Nanobody substitutions against a bacterial non-canonical purine NTP pyrophosphatase

The surface this nanobody covers on the target, a bacterial non-canonical purine NTP pyrophosphatase, combines helices rich in glutamate and lysine with a loop of prolines and aromatic residues. The structures and binding outcomes here all come from computation, with nothing measured at the bench.

Target sequence: MKVLLASGNPGKIEEYTKFLSEAGIEIETLKSLDIKNGFEERGQTFTENAQGKAIYYYQIAKIPTIAEDSGLEIDYLNGEPGVKSRRWLGYTLSDEEALRLLKEKIQHIPPNKRSARFTAVTCLVKSEKEIHTVHHAITGQLTDEVNKYFPPGFPYRALFIENTFRKYLMDLSEDEYSQINHRKKNIEEIIKYL

Starting nanobody: QVQLQESGGGLVQPGGSLRLSCAASGFTVSDVTMSWVRQAPGEGREWVSVIHYVDASTSYVDSVKGRFTIARDNVKNTLYLLMDSLKSDDTAVYYCAKNRKYWPIRGIEYWGQGTQVTVSS

Predicted starting complex, target first:
């Protein structure tokens, strides 16, 4: 069985490829199918964006299609940045800008009200009449102590302590990360429909 | 088994250039995501650059964008960091790193010995 993974994010592609290939599912990418069409995210929720993207690329590729939308949600800020996680100020932020902005926002949040989460929503369009959407999150607390060790493209992880092991995400062991990995949980659920 | 051996560091004046090399053995560099990580004196580590195995796309920390280029040579099984327009703030030990194969954005599986880069007038 072939599935299109409709993502331009190499980190997401790497994670989805791992779990889908372990389940014996062949992966196509936008690049492998030479799909150059862009998708403009106009939804106000992760679900709207994930579903819209999966439907859009399913109509182009005509094979089962998986898409994801994900981001940081801060409870005190009513779920901001949410769907606008890299464009919080209305334009694409650099890592340094994103980190500086988050740190500034945290200063105005009481220490005991800094709950937040990284949410991922995964949508599978198996056919025009069969659409599945699942979601999971890594819950945690924002901190004002920056962990400068983070991969390029993931600046918000620098200021986030997850709730299960009470560690920065980059400090988790492989086994610890596997237990809370929201994307892994989404994939495990979505595979049941393939 | 897995070995990563950096070379090409040294002393250079501001505005100068260096090419760091990382000879890899025990795996093929194009089969895994690879990184350069640096550590300045008295500082924590900083992820400088990544080249992703799935599509060969690259990412850089903001302070080096436009000045540094990560590249690999699959024939020589070698990772490179091409460093131009060097600044004193680039002074650090630079480590070649093999990312975890399946969760590369989470962490580094193997580290090299490091090579010193010193930028001073």
């Amino acid at each position: 069985m072939k599935v299109l993974l409709a993502s331009g994010n190499p980190g997401k592609i790497e994670e989805y490829t791992k779990f889908l290939s372990e389940a014996g599912i062949e992966i196509e990418t936008l690049k492998s199918l030479d799909i150059k069409n862009g998708f403009e995210e106009r939804g106000q929720t992760f679900t709207e964006n994930a579903q819209g993207k999966a439907i859009y690329y399913y109509q182009i590729a005509k094979i089962p299609t998986i898409a994801e939308d994900s981001g940081l949600e801060i409870d005190y800020l009513n779920g901001e940045p949410g769907v606008k996680s890299r464009r919080w100020l209305g334009y694409t932020l650099s890592d340094e800008e994103a980190l500086r902005l988050l740190k500034e926002k945290i200063q105005h949040i009481p220490p005991n009200k800094r709950s937040a989460r990284f949410t991922a929503v995964t949508c599978l369009v198996k056919s025009e009449k069969e659409i599945h959407t699942v979601h999971h999150a890594i819950t945690g607390q924002l901190t004002d102590e920056v962990n400068k060790y983070f991969p390029p493209g993931f600046p918000y992880r620098a200021l986030f302590i997850e709730n299960t092991f009470r560690k920065y995400l980059m400090d988790l062991s492989e086994d610890e990360y596997s237990q809370i990995n929201h994307r892994k949980k989404n994939i495990e659920e979505i595979i049941k429909y393939l | 088994q897995v070995q990563l051996q950096e070379s090409g560091g040294g002393l250079v004046q501001p505005g100068g250039s260096l090419r760091l090399s990382c000879a890899a053995s025990g795996f093929t560099v194009s089969d895994v995501t690879m990184s350069w990580v640096r550590q300045a004196p008295g500082e924590g580590r900083e992820w400088v650059s990544v080249i992703h195995y799935v599509d060969a796309s690259t990412s850089y920390v903001d302070s080096v964008k436009g000045r540094f280029t990560i590249a690999r040579d699959n024939v020589k099984n070698t990772l490179y960091l091409l460093m131009d327009s060097l600044k004193s703030d680039d002074t650090a030990v630079y480590y070649c790193a093999k990312n975890r194969k399946y969760w590369p954005i989470r962490g580094i599986e193997y580290w090299g010995q490091g090579t010193q880069v010193t930028v001073s007038s």

Numbering runs sequentially along each chain and follows no antibody scheme. At the start, the binder's CDR2 sits by target Pro10 and Glu14, its CDR3 reaches target Phe19 and Tyr177, and its framework covers the target loop from Tyr149 to Pro152. Each mutant is built on and compared with the reference, meaning the best design so far.

1. Ser57Trp is predicted to be unfavorable for binding the target. This CDR2 serine only grazes target Pro10. The mutant cannot be placed reliably on the target, so crowding by the large indole ring is only a guess. Ser57 stays.

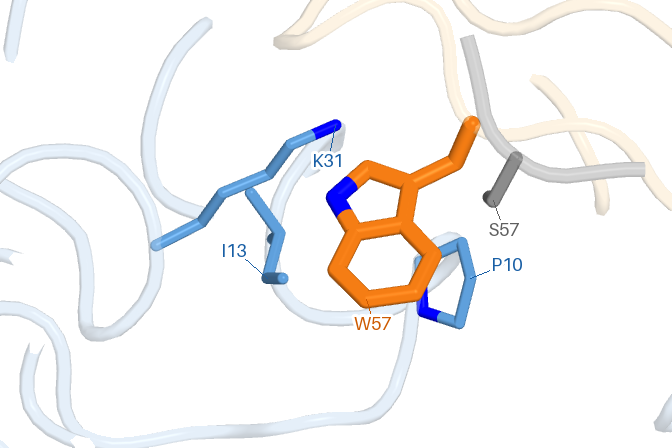
Ser57Trp near target Pro10, Ile13 and Lys31, with the old side chain gray, the new one orange and target residues blue. Throughout, dashed lines are the polar contacts of just the one model drawn; the text counts only contacts that most of the models share.

2. The modelled interaction between the target and the His52Tyr mutant benefits. In CDR2, histidine rests against target Pro10 and hydrogen-bonds to Glu14, whereas tyrosine packs against both. The broader ring contact seems to outweigh the lost bond, and this mutant becomes the reference.

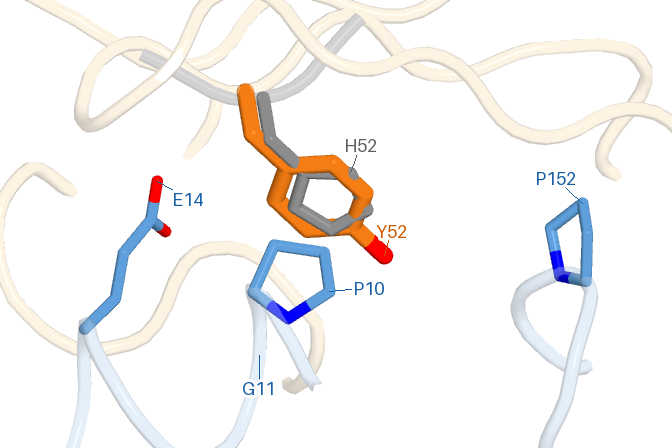
His52Tyr beside target Pro10, Gly11, Glu14 and Pro152.

3. Once Tyr52Phe/Tyr53Phe/Ser57Arg is made, the predicted interaction is severely undermined. Two CDR2 rings lying against target Glu14 lose their hydroxyls, and a long cation replaces the serine near target Pro10. No dependable complex emerges, and the blame cannot be divided among the three. None is kept.

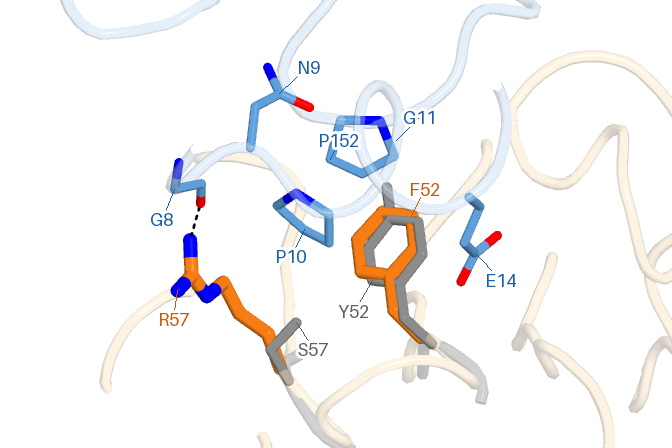
Tyr52Phe and Ser57Arg near target Pro10, Glu14 and Pro152.

4. For binding to the target, Asp55Glu is computed to be about neutral. The CDR2 aspartate makes a backbone hydrogen bond with target Lys31. The longer glutamate instead hydrogen-bonds to target Thr29 and lies against Thr29 and Lys31. Although contacts also appear elsewhere, there is no clear gain, and the reference stands.

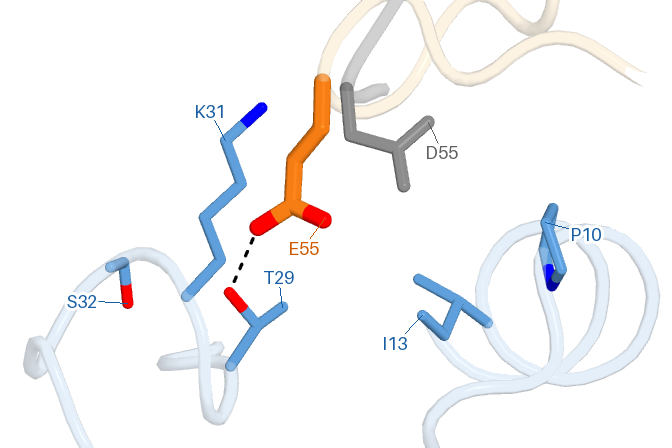
Asp55Glu beside target Thr29, Lys31 and Ser32.

5. With Tyr52Arg on the binder, predicted affinity falls far below the reference. A flexible, charged chain probably cannot reproduce the ring's fit against target Pro10 and Glu14, even with an acid nearby, though there is no trustworthy structure to confirm this. Tyr52 stays.

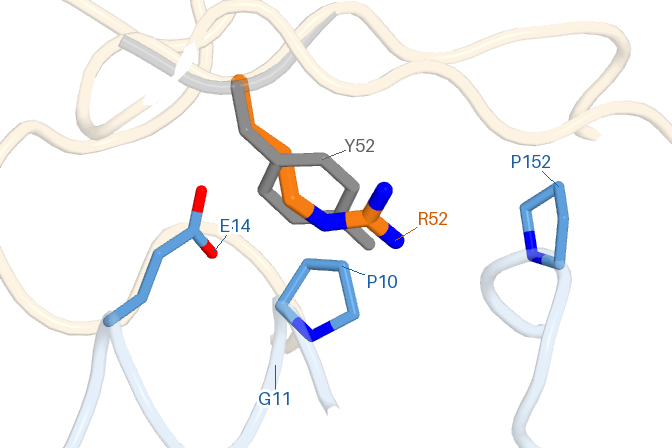
Tyr52Arg beside target Pro10, Gly11 and Glu14.

6. Val50Ser is modelled as strongly unfavorable for binding. This CDR2 valine only brushes target Pro152, too little to explain the loss, and the mutant's binding geometry is uncertain. The hydrophobic side chain may support neighboring binder residues. Val50 is retained.

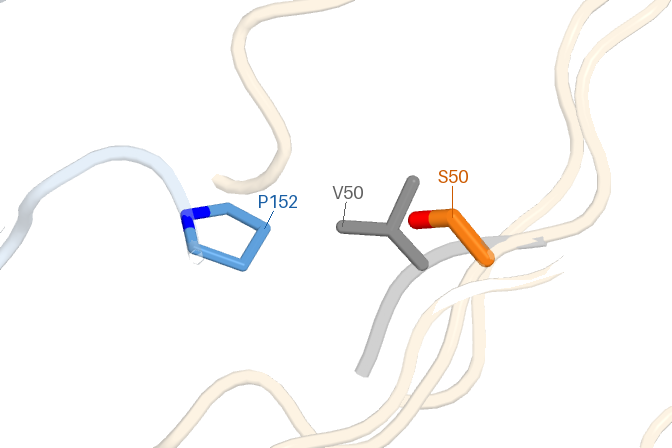
Val50Ser next to target Pro152.

7. The predicted interaction between the target and the Ser59Gly mutant is essentially unaffected. The CDR2 serine sits against target Pro152, while glycine hardly reaches it, suggesting that this contact contributes little. The reference is unchanged.

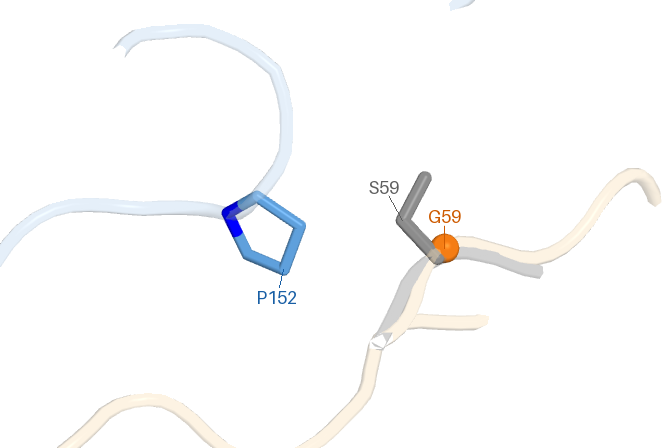
Ser59Gly next to target Pro152.

8. Once Arg106Gly is made, the computed interaction is greatly strengthened. The CDR3 arginine hydrogen-bonds to the backbone of target Leu172 and leans on Tyr177, while glycine merely skims target Arg157, Met170 and Tyr177. Binder Arg100 takes over the bond to Leu172, binder Tyr52 reaches target Gly11, and binder Val54 gains a backbone hydrogen bond with target Glu14, although binder Tyr102 leaves target Lys18. Removing a bulky cation near target Arg157 plausibly lets the loops settle better. This is the new reference.

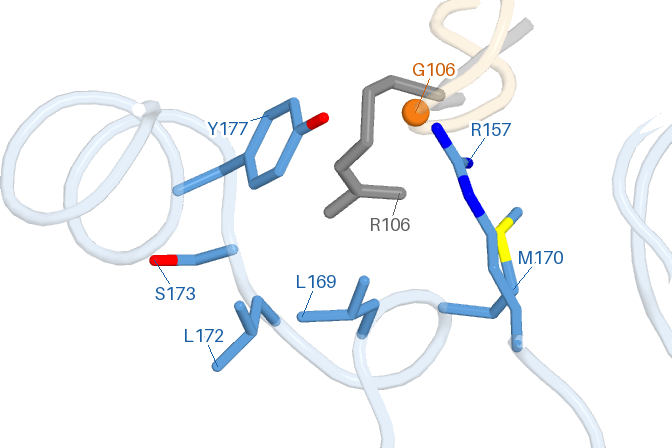
Arg106Gly among target Arg157, Met170, Leu172 and Tyr177.

9. For binding to the target, Tyr53Trp is expected to be roughly neutral. Tryptophan keeps the CDR2 tyrosine's packing against target Glu14 and Lys18 and adds Thr17, but binder positions 53 and 54 lose their backbone hydrogen bonds with Glu14. These changes may cancel, and the substitution is dropped.

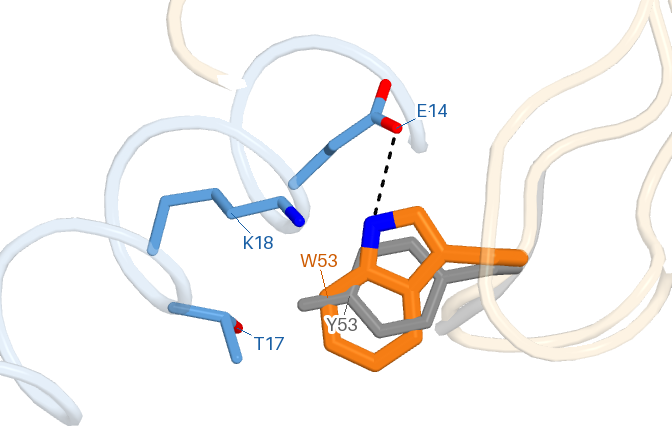
Tyr53Trp beside target Glu14, Thr17 and Lys18.

10. With Thr33Ser/Tyr53Ser/Asp55Glu on the binder, predicted affinity rises above the reference. In CDR1, Ser33 keeps threonine's hydrogen bond to target Glu14. Binder Ser53 retains the backbone bond with Glu14 and trades ring packing for hydrogen bonds to target Glu14 and Lys18. Binder Glu55 again reaches target Thr29, and binder Asp31 gains a backbone bond with Lys18. Small polar groups appear to suit this charged helix, but no single substitution can be credited. All three are carried forward.

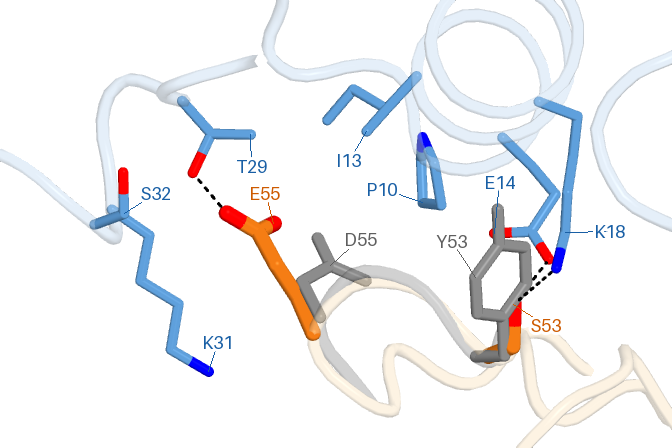
Asp55Glu and Tyr53Ser near target Glu14, Lys18, Thr29 and Lys31.

11. Ser33Asp/Ser57Phe/Ser59Asp is computed to be highly unfavorable. Binder Asp33 forms a salt bridge with target Lys18 but puts negative charge beside Glu14, formerly a hydrogen-bond partner. Binder Phe57 extends its packing from target Pro10 to Ile13, and binder Asp59 still meets target Pro152. Meanwhile, binder Asp31 and Ser53 lose their bonds to Lys18, and binder Val54 loses contact with Ile13. Repulsion and crowding are both plausible, though neither is isolated. The reference stands.

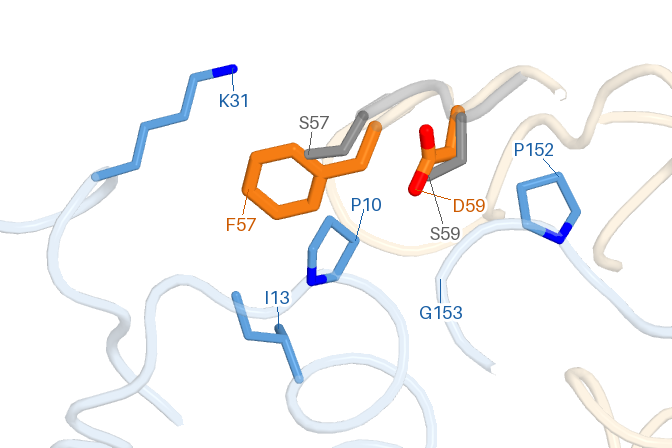
Ser57Phe and Ser59Asp near target Pro10, Ile13 and Pro152.

12. The modelled interaction between the target and the Ser53Arg mutant is largely unaffected. Arginine keeps the backbone bond and replaces serine's hydrogen bonds to target Glu14 and Lys18 with a salt bridge to Glu14. Possibly offsetting this, binder Lys101 now sits near target Lys18, and binder Asp31 and Tyr102 lose their bonds to target Lys18 and Glu22, respectively. Ser53 stays.

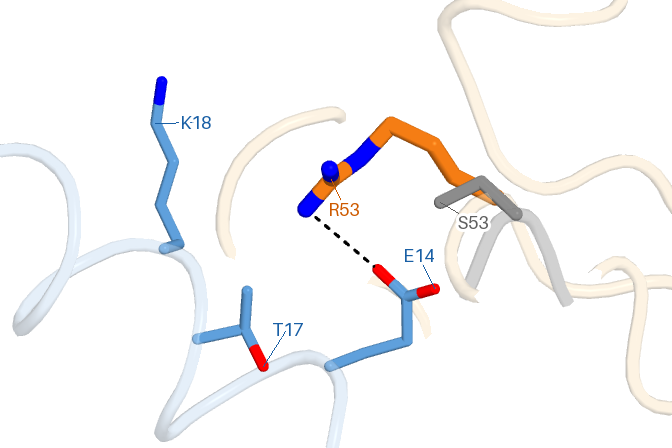
Ser53Arg beside target Glu14, Thr17 and Lys18.

13. Once Ser53Val/Ile105Val/Gly106Glu is made, the predicted interaction is undermined. Binder Val53 lacks the hydroxyl that bonds to target Glu14 and Lys18. In CDR3, Val105 still meets target Pro151 and Phe154, but exchanges Glu15 for Gly11 and loses the backbone bond with Arg157. Binder Glu106 gains a salt bridge to target Arg157 and a hydrogen bond to Tyr177, yet lies near the like charge of target Glu15. Any of these costs could matter, and none of the substitutions is kept.

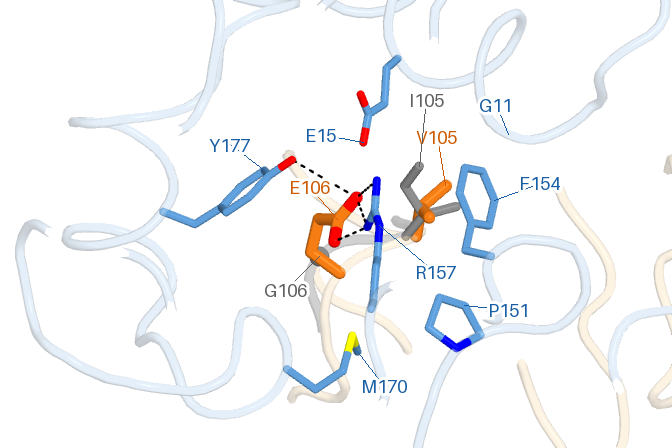
Ile105Val and Gly106Glu among target Glu15, Phe154, Arg157 and Tyr177.

14. For binding to the target, Ile105Leu is predicted to be about neutral. Leucine preserves the packing against target Glu15, Pro151 and Phe154 and the backbone bond with Arg157, and also touches Gly11. Either hydrophobic isomer seems to fit, and Ile105 remains.

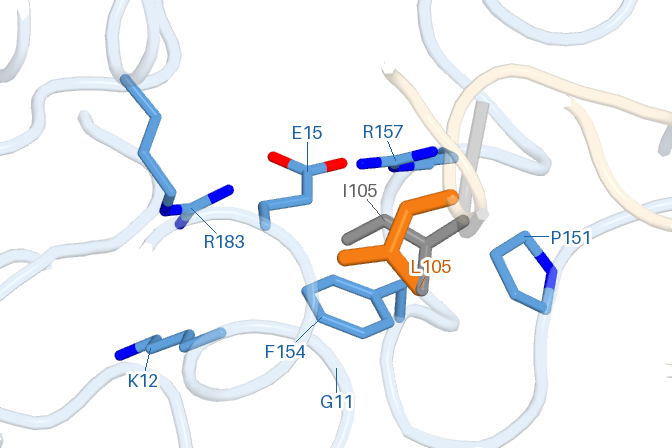
Ile105Leu among target Gly11, Glu15, Pro151, Phe154 and Arg157.

15. With Pro104His on the binder, computed affinity drops relative to the reference. The CDR3 proline rests on target Glu14, whereas histidine hydrogen-bonds to target Glu15 and Arg157 and contacts Phe154. However, binder Asp31 and Ser53 lose their bonds to target Lys18, and Ser53 loses its backbone bond with Glu14. Proline's rigidity may help keep these neighboring loops seated, and it is retained.

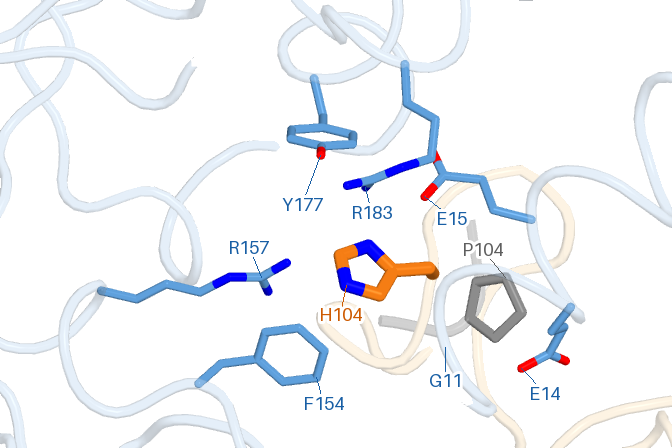
Pro104His among target Glu14, Glu15, Phe154 and Arg157.

16. The predicted interaction between the target and the Ser59Leu mutant is practically unaffected. Leucine keeps the contact with target Pro152 and adds Pro10, while binder Ile105 gains a backbone bond with target Glu15. As with glycine, side-chain size seems to matter little here. Ser59 stays.

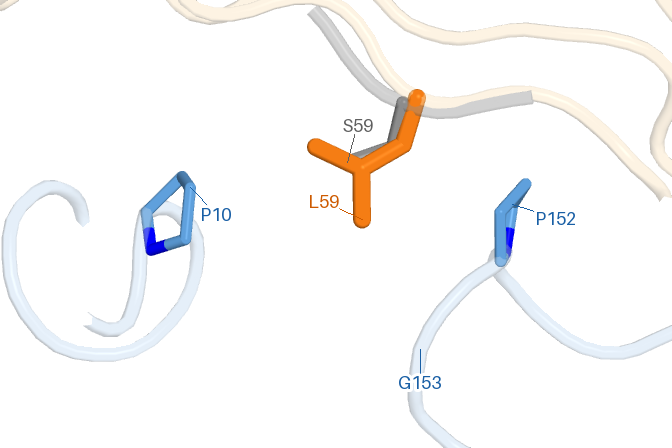
Ser59Leu near target Pro10, Pro152 and Gly153.

The best design overall is mutant 10, which carries Thr33Ser/His52Tyr/Tyr53Ser/Asp55Glu/Arg106Gly. Its interface is modelled with confidence, and it is predicted to bind far better than the starting nanobody.

Final sequence: QVQLQESGGGLVQPGGSLRLSCAASGFTVSDVSMSWVRQAPGEGREWVSVIYSVEASTSYVDSVKGRFTIARDNVKNTLYLLMDSLKSDDTAVYYCAKNRKYWPIGGIEYWGQGTQVTVSS

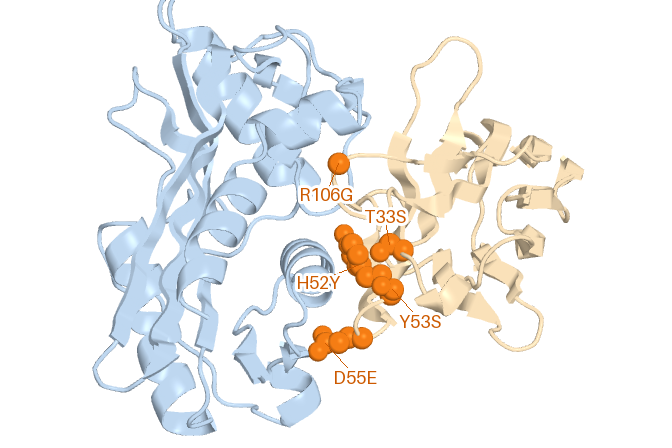
The whole final complex, with the target pale blue, the binder pale orange and side chains that differ from the start as orange spheres.

Against the target helix bearing Pro10, Glu14 and Lys18, the predictions favor a binder with tyrosine at 52, proline at 104 and, as a set, serines at 33 and 53 with glutamate at 55. They strongly favor glycine over arginine at 106 and valine over serine at 50. Binder position 105 takes isoleucine or leucine against target Pro151 and Phe154, while 53 and 59 tolerate varied side chains. Binder Trp47 and Trp103 provide broad aromatic packing around target Tyr149 and Tyr177, respectively, although neither is varied here.

The predictions argue against arginine at binder position 52, histidine at 104 and bulk at 57. More tentatively, since the evidence comes from combined substitutions, they disfavor acids at 33 and 106, next to target Glu14 and Glu15. Extra contacts alone often bring no predicted gain, so check what a substitution does to the neighboring loops as well.